# Reading a nanobody interface, edit by edit

The target is an Impact N-terminal domain-containing protein from Mycoplasmopsis.

Target sequence: MFITKELIVKKSRFVSHLIDLSHMKIENVNAEVKSIINNFKIKNKKASHVVYGFIYNKNNTEIIGFSDDKEPKNTAGKPIYELLKLKNKNNLLIVIVRFYGGIKLGSGGLIKAYRQSANLLFSE

Starting nanobody, numbered sequentially rather than by an antibody scheme: QLQLVESGGGLVQAGGSLRLSCTASGSADNMGWFRQGPGKEREFVAVINISAGLTYYVDSVKGRFTISRDNAKNTLYLQMNSLKSEDTAVYYCAAVTLKGRNRPYWGKGTRVTVSS

Co-folded model of the target and the binder:
Amino acid sequence: MFITKELIVKKSRFVSHLIDLSHMKIENVNAEVKSIINNFKIKNKKASHVVYGFIYNKNNTEIIGFSDDKEPKNTAGKPIYELLKLKNKNNLLIVIVRFYGGIKLGSGGLIKAYRQSANLLFSE
Amino acid sequence: QLQLVESGGGLVQAGGSLRLSCTASGSADNMGWFRQGPGKEREFVAVINISAGLTYYVDSVKGRFTISRDNAKNTLYLQMNSLKSEDTAVYYCAAVTLKGRNRPYWGKGTRVTVSS
Repeated sequence: MFITKELIVKKSRFVSHLIDLSHMKIENVNAEVKSIINNFKIKNKKASHVVYGFIYNKNNTEIIGFSDDKEPKNTAGKPIYELLKLKNKNNLLIVIVRFYGGIKLGSGGLIKAYRQSANLLFSE
Repeated sequence: QLQLVESGGGLVQAGGSLRLSCTASGSADNMGWFRQGPGKEREFVAVINISAGLTYYVDSVKGRFTISRDNAKNTLYLQMNSLKSEDTAVYYCAAVTLKGRNRPYWGKGTRVTVSS
């Protein structure tokens, strides 16, 4: 089941999506993720950024990836991946779509916002 | 409290078609179909993520079943074609909302019986 949550920080809107990869037939996880991200960009043309982080684990092989999508380096994708690792999650992709609200958050603020947005996907 | 009401189940001969509906009492961002066959555990059938326009299907129904949604009516559909006896199950609608809990809401289910 997919999960989607919204976080608003300084008028920016962060929409997080939890995508379970375990039920999908995936031959190349990097290619599959690239395709999913492209769909998000097509469906959300007004988005400022479409960032992601994932862990994929099949047959004792772990593949990970993340992307900041023109956010400052390691302010978006890496925090998302680190949250997945911290929570011992496998076979999950998190995509966060940001709509810039006109107020800059700075690098520290971005790290906190993306981590918080991703963390909503694991709340009750 | 989100409520989900399934309909459209029934008896159909193998090779036939059915269209299931699920009406939600409010907005839901992610919706899907699950099923439980006799003596089996509930299994994933199909899911739709509306924000990304993404659909995913279990391999056994791919090419035969189509999930879709009418957002104006808050209604989820499952078009089931080329039905097989192994598709016999109670079909459940599930939904997750944008706000509130992450645990899905479930309908009561609608029974589909495929006879040979």

Every structure and binding outcome here is computed, and none has been measured.

## 1. K99→Y

Would you expect K99→Y to strengthen, weaken or preserve binding? It weakens it greatly, by this prediction. Binder K99 only grazes target K5, yet with tyrosine there the nanobody has no reliable placement. So slight a contact does not explain the loss, and the starting design remains the parent sequence.

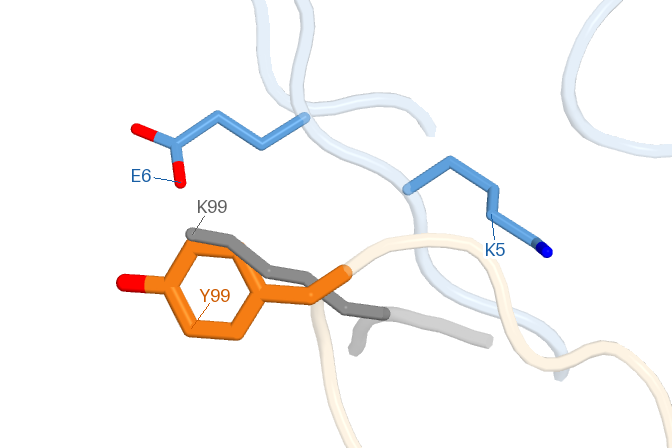
K99→Y beside target K5 and E6, with the old side chain gray, the new one orange and target residues blue. In every panel, a dashed line is a polar contact in that particular model; the discussion ignores those that don't recur across predictions.

## 2. N102→P

What happens when the binder carries N102→P? Predicted binding deteriorates sharply. Binder N102 rests against target I3 and L121, and hydrogen-bonds to target K5 and the backbone of L120, L121 and S123. Proline cannot donate hydrogen bonds and restricts the backbone, which may be why no convincing complex emerges.

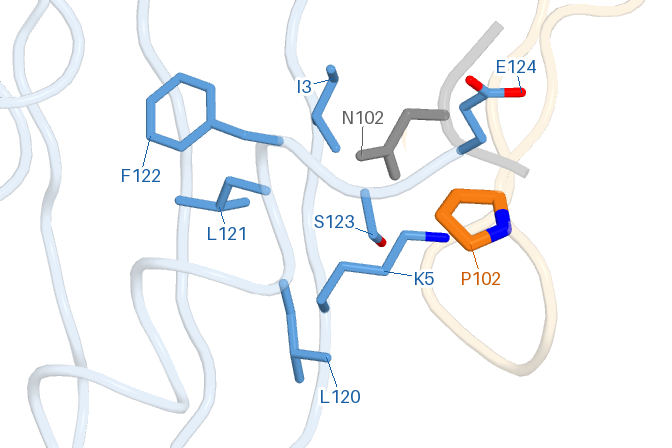
N102→P laid onto the parent's pose, with target I3, K5 and L120 through E124.

## 3. I48→P/G100→Y

With I48→P/G100→Y, would the binder hold on more firmly? No, far less firmly, according to the prediction. Binder I48 hardly meets target F2, while binder G100 hydrogen-bonds through its backbone to target K5. The variant's placement is uncertain. Proline might distort the framework, or tyrosine might crowd the loop, but their effects cannot be separated.

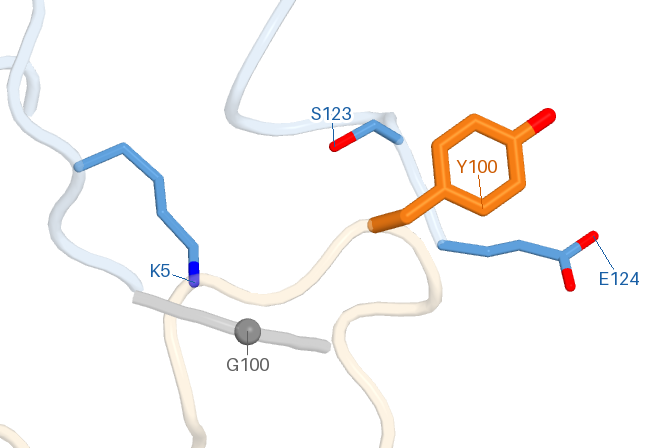
G100→Y laid onto the parent's pose, with target K5, S123 and E124.

## 4. R101→S

Is the binder worse than the parent sequence after R101→S? No, it is predicted to bind about the same. Arginine only brushes target K5, and serine brushes target K5 and E124, so this side chain seems to contribute little. Binder N30 gains contact with target I3 as binder Y56 loses target F2. The edit is not kept.

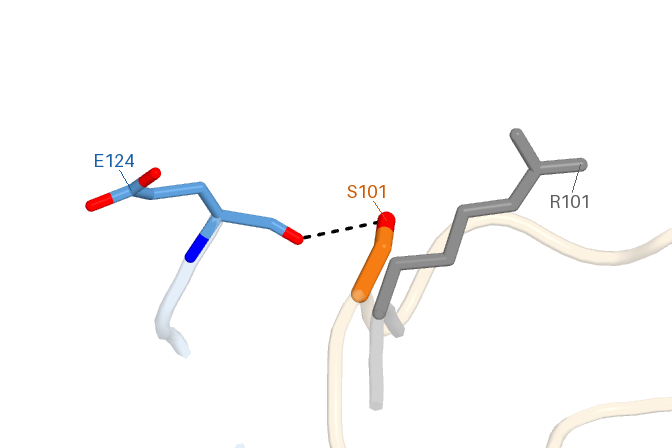
R101→S beside target E124.

## 5. A52→G/R101→H

What is your best estimate for A52→G/R101→H: stronger, weaker or unchanged binding? Much weaker, by this estimate. Binder A52 sits against F40 on a target helix, whereas binder R101 is peripheral. The variant finds no dependable pose. Losing alanine's methyl group is a plausible cause, though the histidine could also matter.

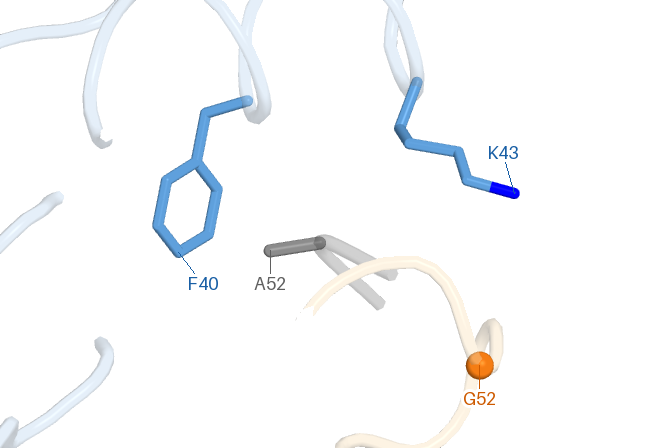
A52→G laid onto the parent's pose, with target F40 and K43.

## 6. T97→Q/L98→D

How does binding respond to T97→Q/L98→D? It is expected to deteriorate. Both parent residues make backbone hydrogen bonds to K5 on a target strand, and binder L98 also lies against target T4 and K5. The variant cannot be placed with confidence. A short, charged aspartate may replace leucine's packing poorly, but neither edit is tested alone.

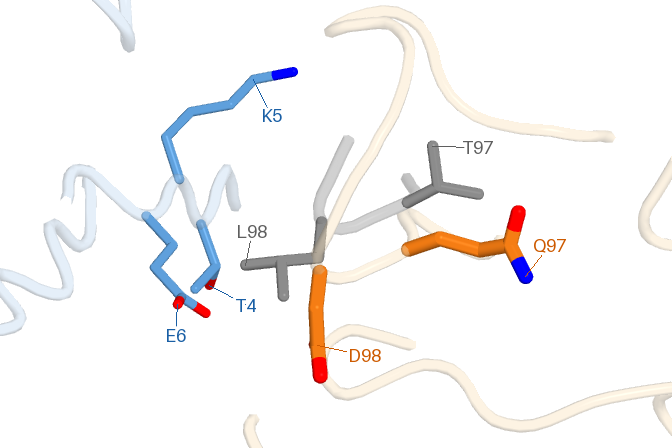
T97→Q/L98→D beside target T4, K5 and E6.

## 7. N49→I

Would N49→I give the binder a firmer hold? Yes, the predicted hold is firmer. Both side chains touch target F2, but nonpolar isoleucine probably suits that aromatic ring better than a polar amide does. Although binder V96 loses contact with target I3, this variant becomes the parent sequence.

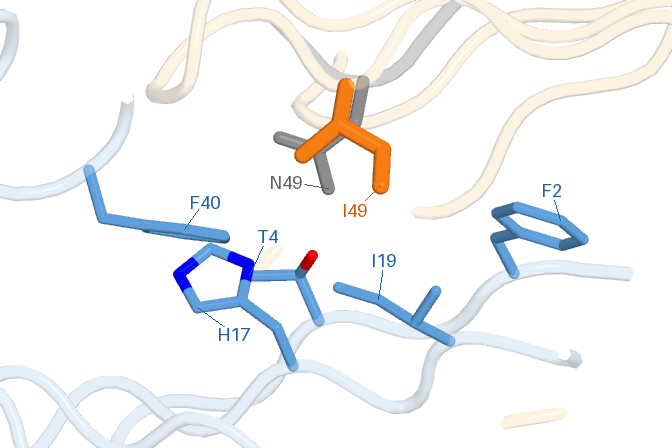
N49→I among target F2, T4, H17, I19 and F40.

## 8. A94→F

Does A94→F leave a worse binder than the parent sequence? No, modelled binding is about the same. Alanine contacts target M1, while phenylalanine finds no lasting partner, suggesting that this contact is dispensable. Binder N102 trades its hydrogen bond to target K5 for packing against target L121 and S123, and binder Y56 loses target F2. The parent keeps alanine.

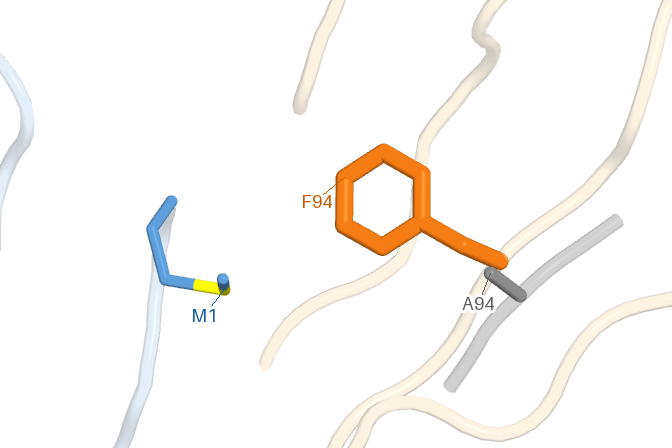
A94→F beside target M1.

## 9. I49→T

Does I49→T strengthen, weaken or preserve binding? It weakens it severely, by this estimate. Binder I49 leans on target F2, and with threonine no trustworthy pose is found. Threonine is branched like isoleucine but smaller and polar, which supports the inference that this position favors nonpolar bulk.

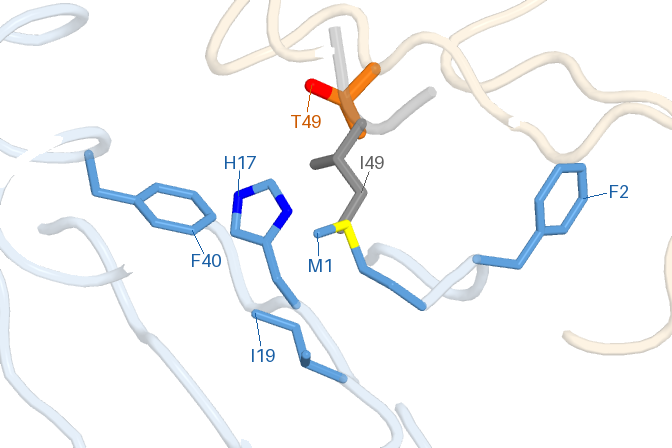
I49→T among target M1, F2, H17, I19 and F40.

## 10. D29→S

What becomes of binding with D29→S? It is predicted to improve greatly. Aspartate simply rests against target T4, while serine keeps that contact and adds a hydrogen bond to its backbone. Neighboring binder N30 also gains a bond to that backbone and packing against target I3. A small, neutral hydroxyl may fit the strand's edge better than a carboxylate does. The edit joins the parent sequence.

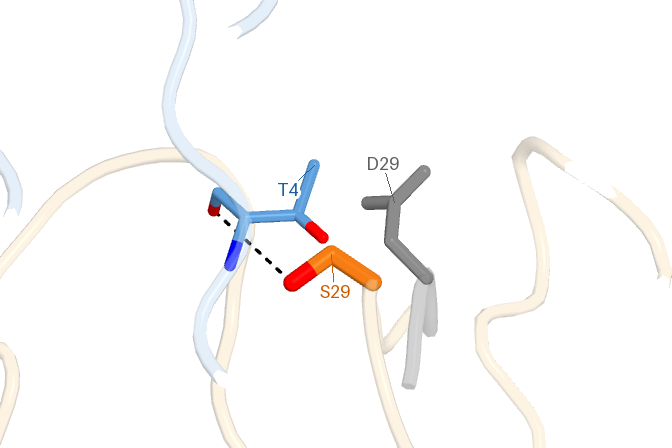
D29→S beside target T4.

## 11. L54→R

Would the nanobody grip more firmly with L54→R? No, its computed grip is far weaker. Leucine lies along helix residues N39, F40 and K43 of the target. Arginine instead forms a salt bridge with target E32 and a hydrogen bond to target S35, while binder S29 and N30 lose their bonds to the backbone of target T4. The new polar contacts apparently cannot repay those losses.

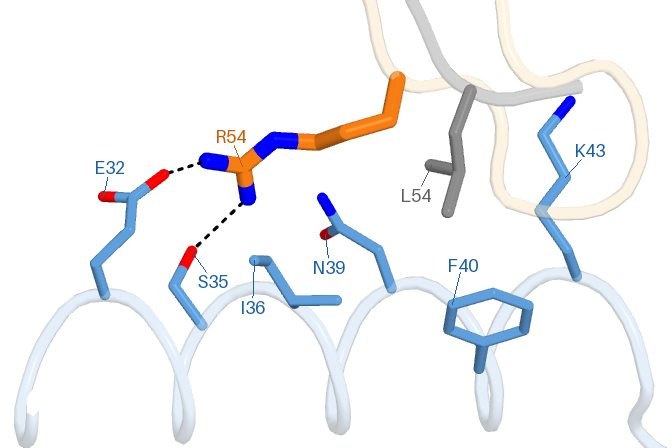
L54→R with target E32, S35, I36, N39, F40 and K43.

## 12. G32→A/A95→V

Is the binder worse after G32→A/A95→V? Yes, it is predicted to bind far worse. Both parent residues only skim target M1, so direct contacts do not explain why the variant lacks a credible pose. Added bulk may disturb the nanobody's own packing at either site.

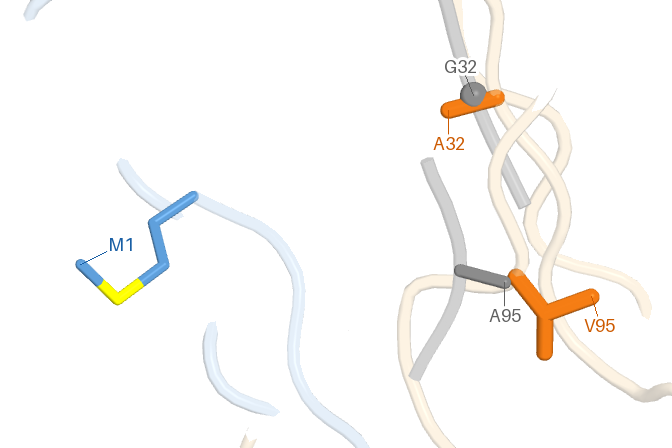
G32→A/A95→V beside target M1.

## 13. V47→M

Would you estimate that V47→M strengthens, weakens or preserves binding? It weakens it, in the model. Valine contacts target F2, and methionine reaches target M1 as well. However, binder F44 loses target F2, and binder N30 loses its bond to the backbone of target T4. The longer side chain may displace its neighbors.

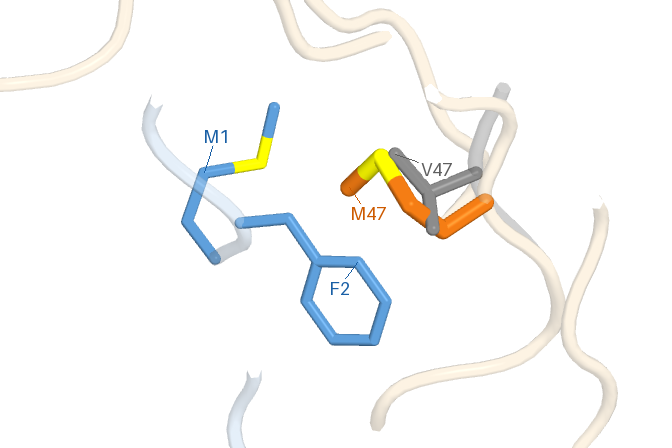
V47→M beside target M1 and F2.

## 14. K99→Y/N102→S

What happens when the binder carries K99→Y/N102→S? Predicted binding improves, and both edits enter the parent sequence. Where lysine grazes target K5, tyrosine lies against target E6 and hydrogen-bonds to it. Binder S102 gives up asparagine's bonds to target K5 and L120 but keeps those to the backbone of L121 and S123. It adds packing against target F122 and a backbone-to-backbone bond with target S123.

K99→Y alone fares very badly in trial 1. The smaller serine may help the loop accommodate tyrosine, but the parent has also acquired I49 and S29, so the cause is unresolved.

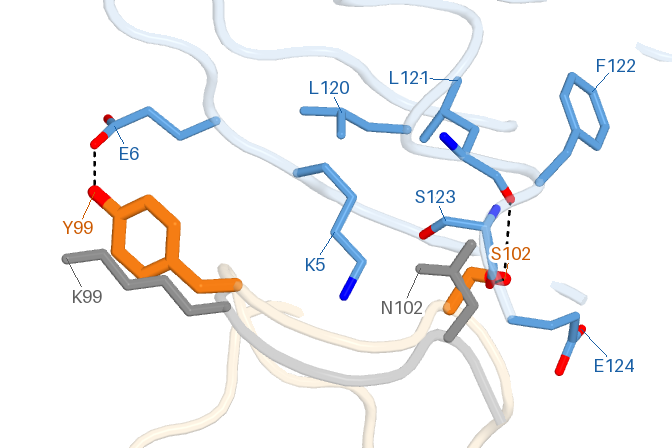
K99→Y/N102→S with target K5, E6 and L120 through E124.

## 15. N30→I

Would N30→I make the binder hold on more firmly? No, it is expected to hold far less firmly. Asparagine hydrogen-bonds to target T4 and the backbone of target F2. Isoleucine touches target F2, I3 and T4 but makes neither bond, and binder S29 and S102 each lose a bond to the target's backbone. Despite new contacts from binder I49 and S51, packing seems a poor substitute for this polar network.

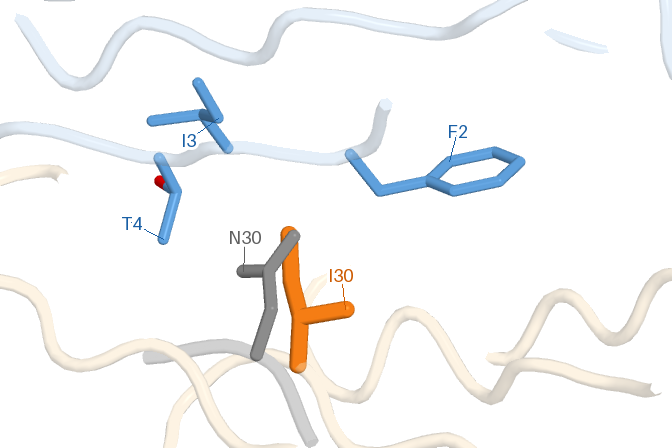
N30→I beside target F2, I3 and T4.

## 16. V96→I

Is the binder any worse after V96→I? No, computed binding stays about level. Both side chains rest on target I3, suggesting room for an extra carbon but no reward for it. Binder N30 gains packing against target T4 and loses its bond to the backbone of target F2. The parent keeps valine.

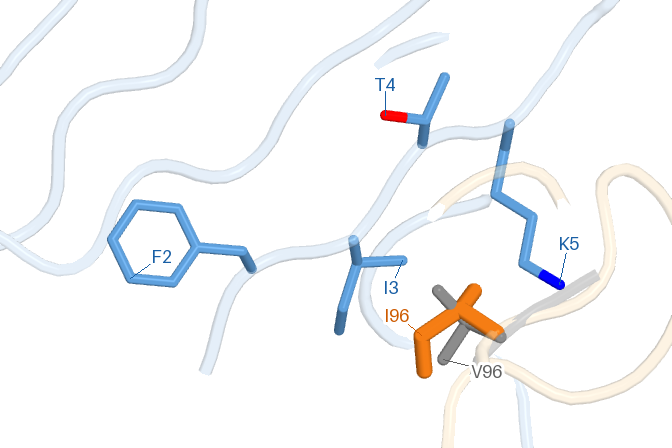
V96→I beside target F2, I3, T4 and K5.

## 17. T97→V/Y99→R

Does T97→V/Y99→R strengthen, weaken or preserve binding? It weakens it greatly, by this estimate. Valine retains threonine's backbone hydrogen bond to target K5. Arginine replaces tyrosine's packing and hydrogen bond at target E6 with a salt bridge. The charge pair may be worth less than the ring's fit, though losing threonine's hydroxyl could also contribute.

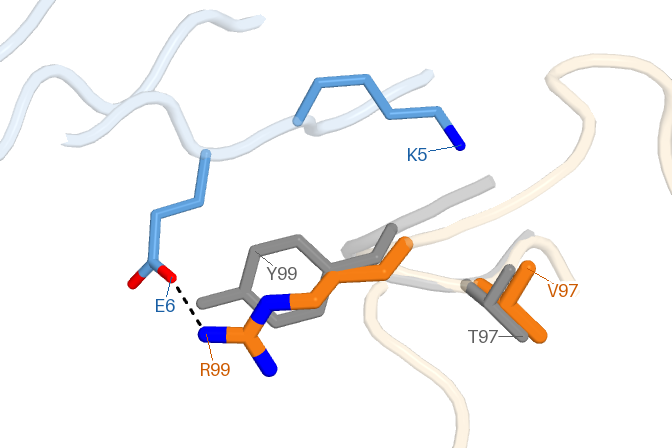
T97→V/Y99→R beside target K5 and E6.

## The resulting design

The best design is the variant from trial 14. It carries D29→S/N49→I/K99→Y/N102→S and is predicted to bind far better than the start, with a confidently modelled interface.

Final sequence: QLQLVESGGGLVQAGGSLRLSCTASGSASNMGWFRQGPGKEREFVAVIIISAGLTYYVDSVKGRFTISRDNAKNTLYLQMNSLKSEDTAVYYCAAVTLYGRSRPYWGKGTRVTVSS

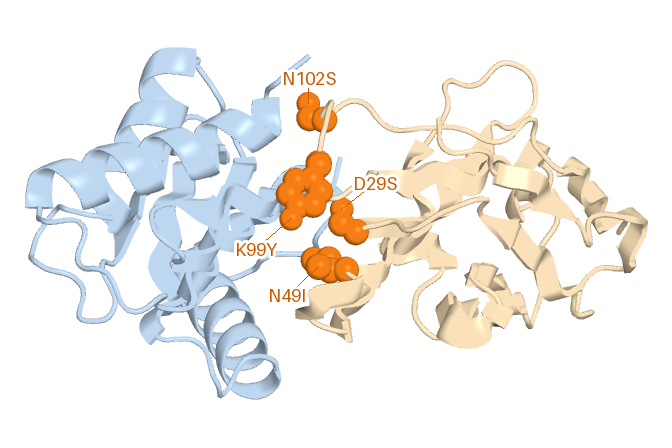
The whole final complex, with the target pale blue, the binder pale orange and side chains that differ from the start as orange spheres.

The predictions favor hydrogen bonding along the target's N-terminal stretch, F2 to E6. On the binder, that means a small hydroxyl at 29, an amide at 30, and a loop from 97 to 101 whose backbone meets target K5 and E6. Tyrosine at binder 99 is favored in this background alongside serine at 102, which bonds to the target's C-terminal backbone.

Around the target's aromatic residues, the predictions favor well-fitted nonpolar side chains: binder V47 and I49, with F44 and Y56, near target F2, and binder A52 and L54 against target F40. Either valine or isoleucine at binder 96 suits target I3.

They disfavor a polar residue at binder 49, isoleucine at 30, methionine at 47 and proline at 102. They also counsel against trading packing for charge, since both variants that gain an arginine salt bridge this way are predicted to bind far worse.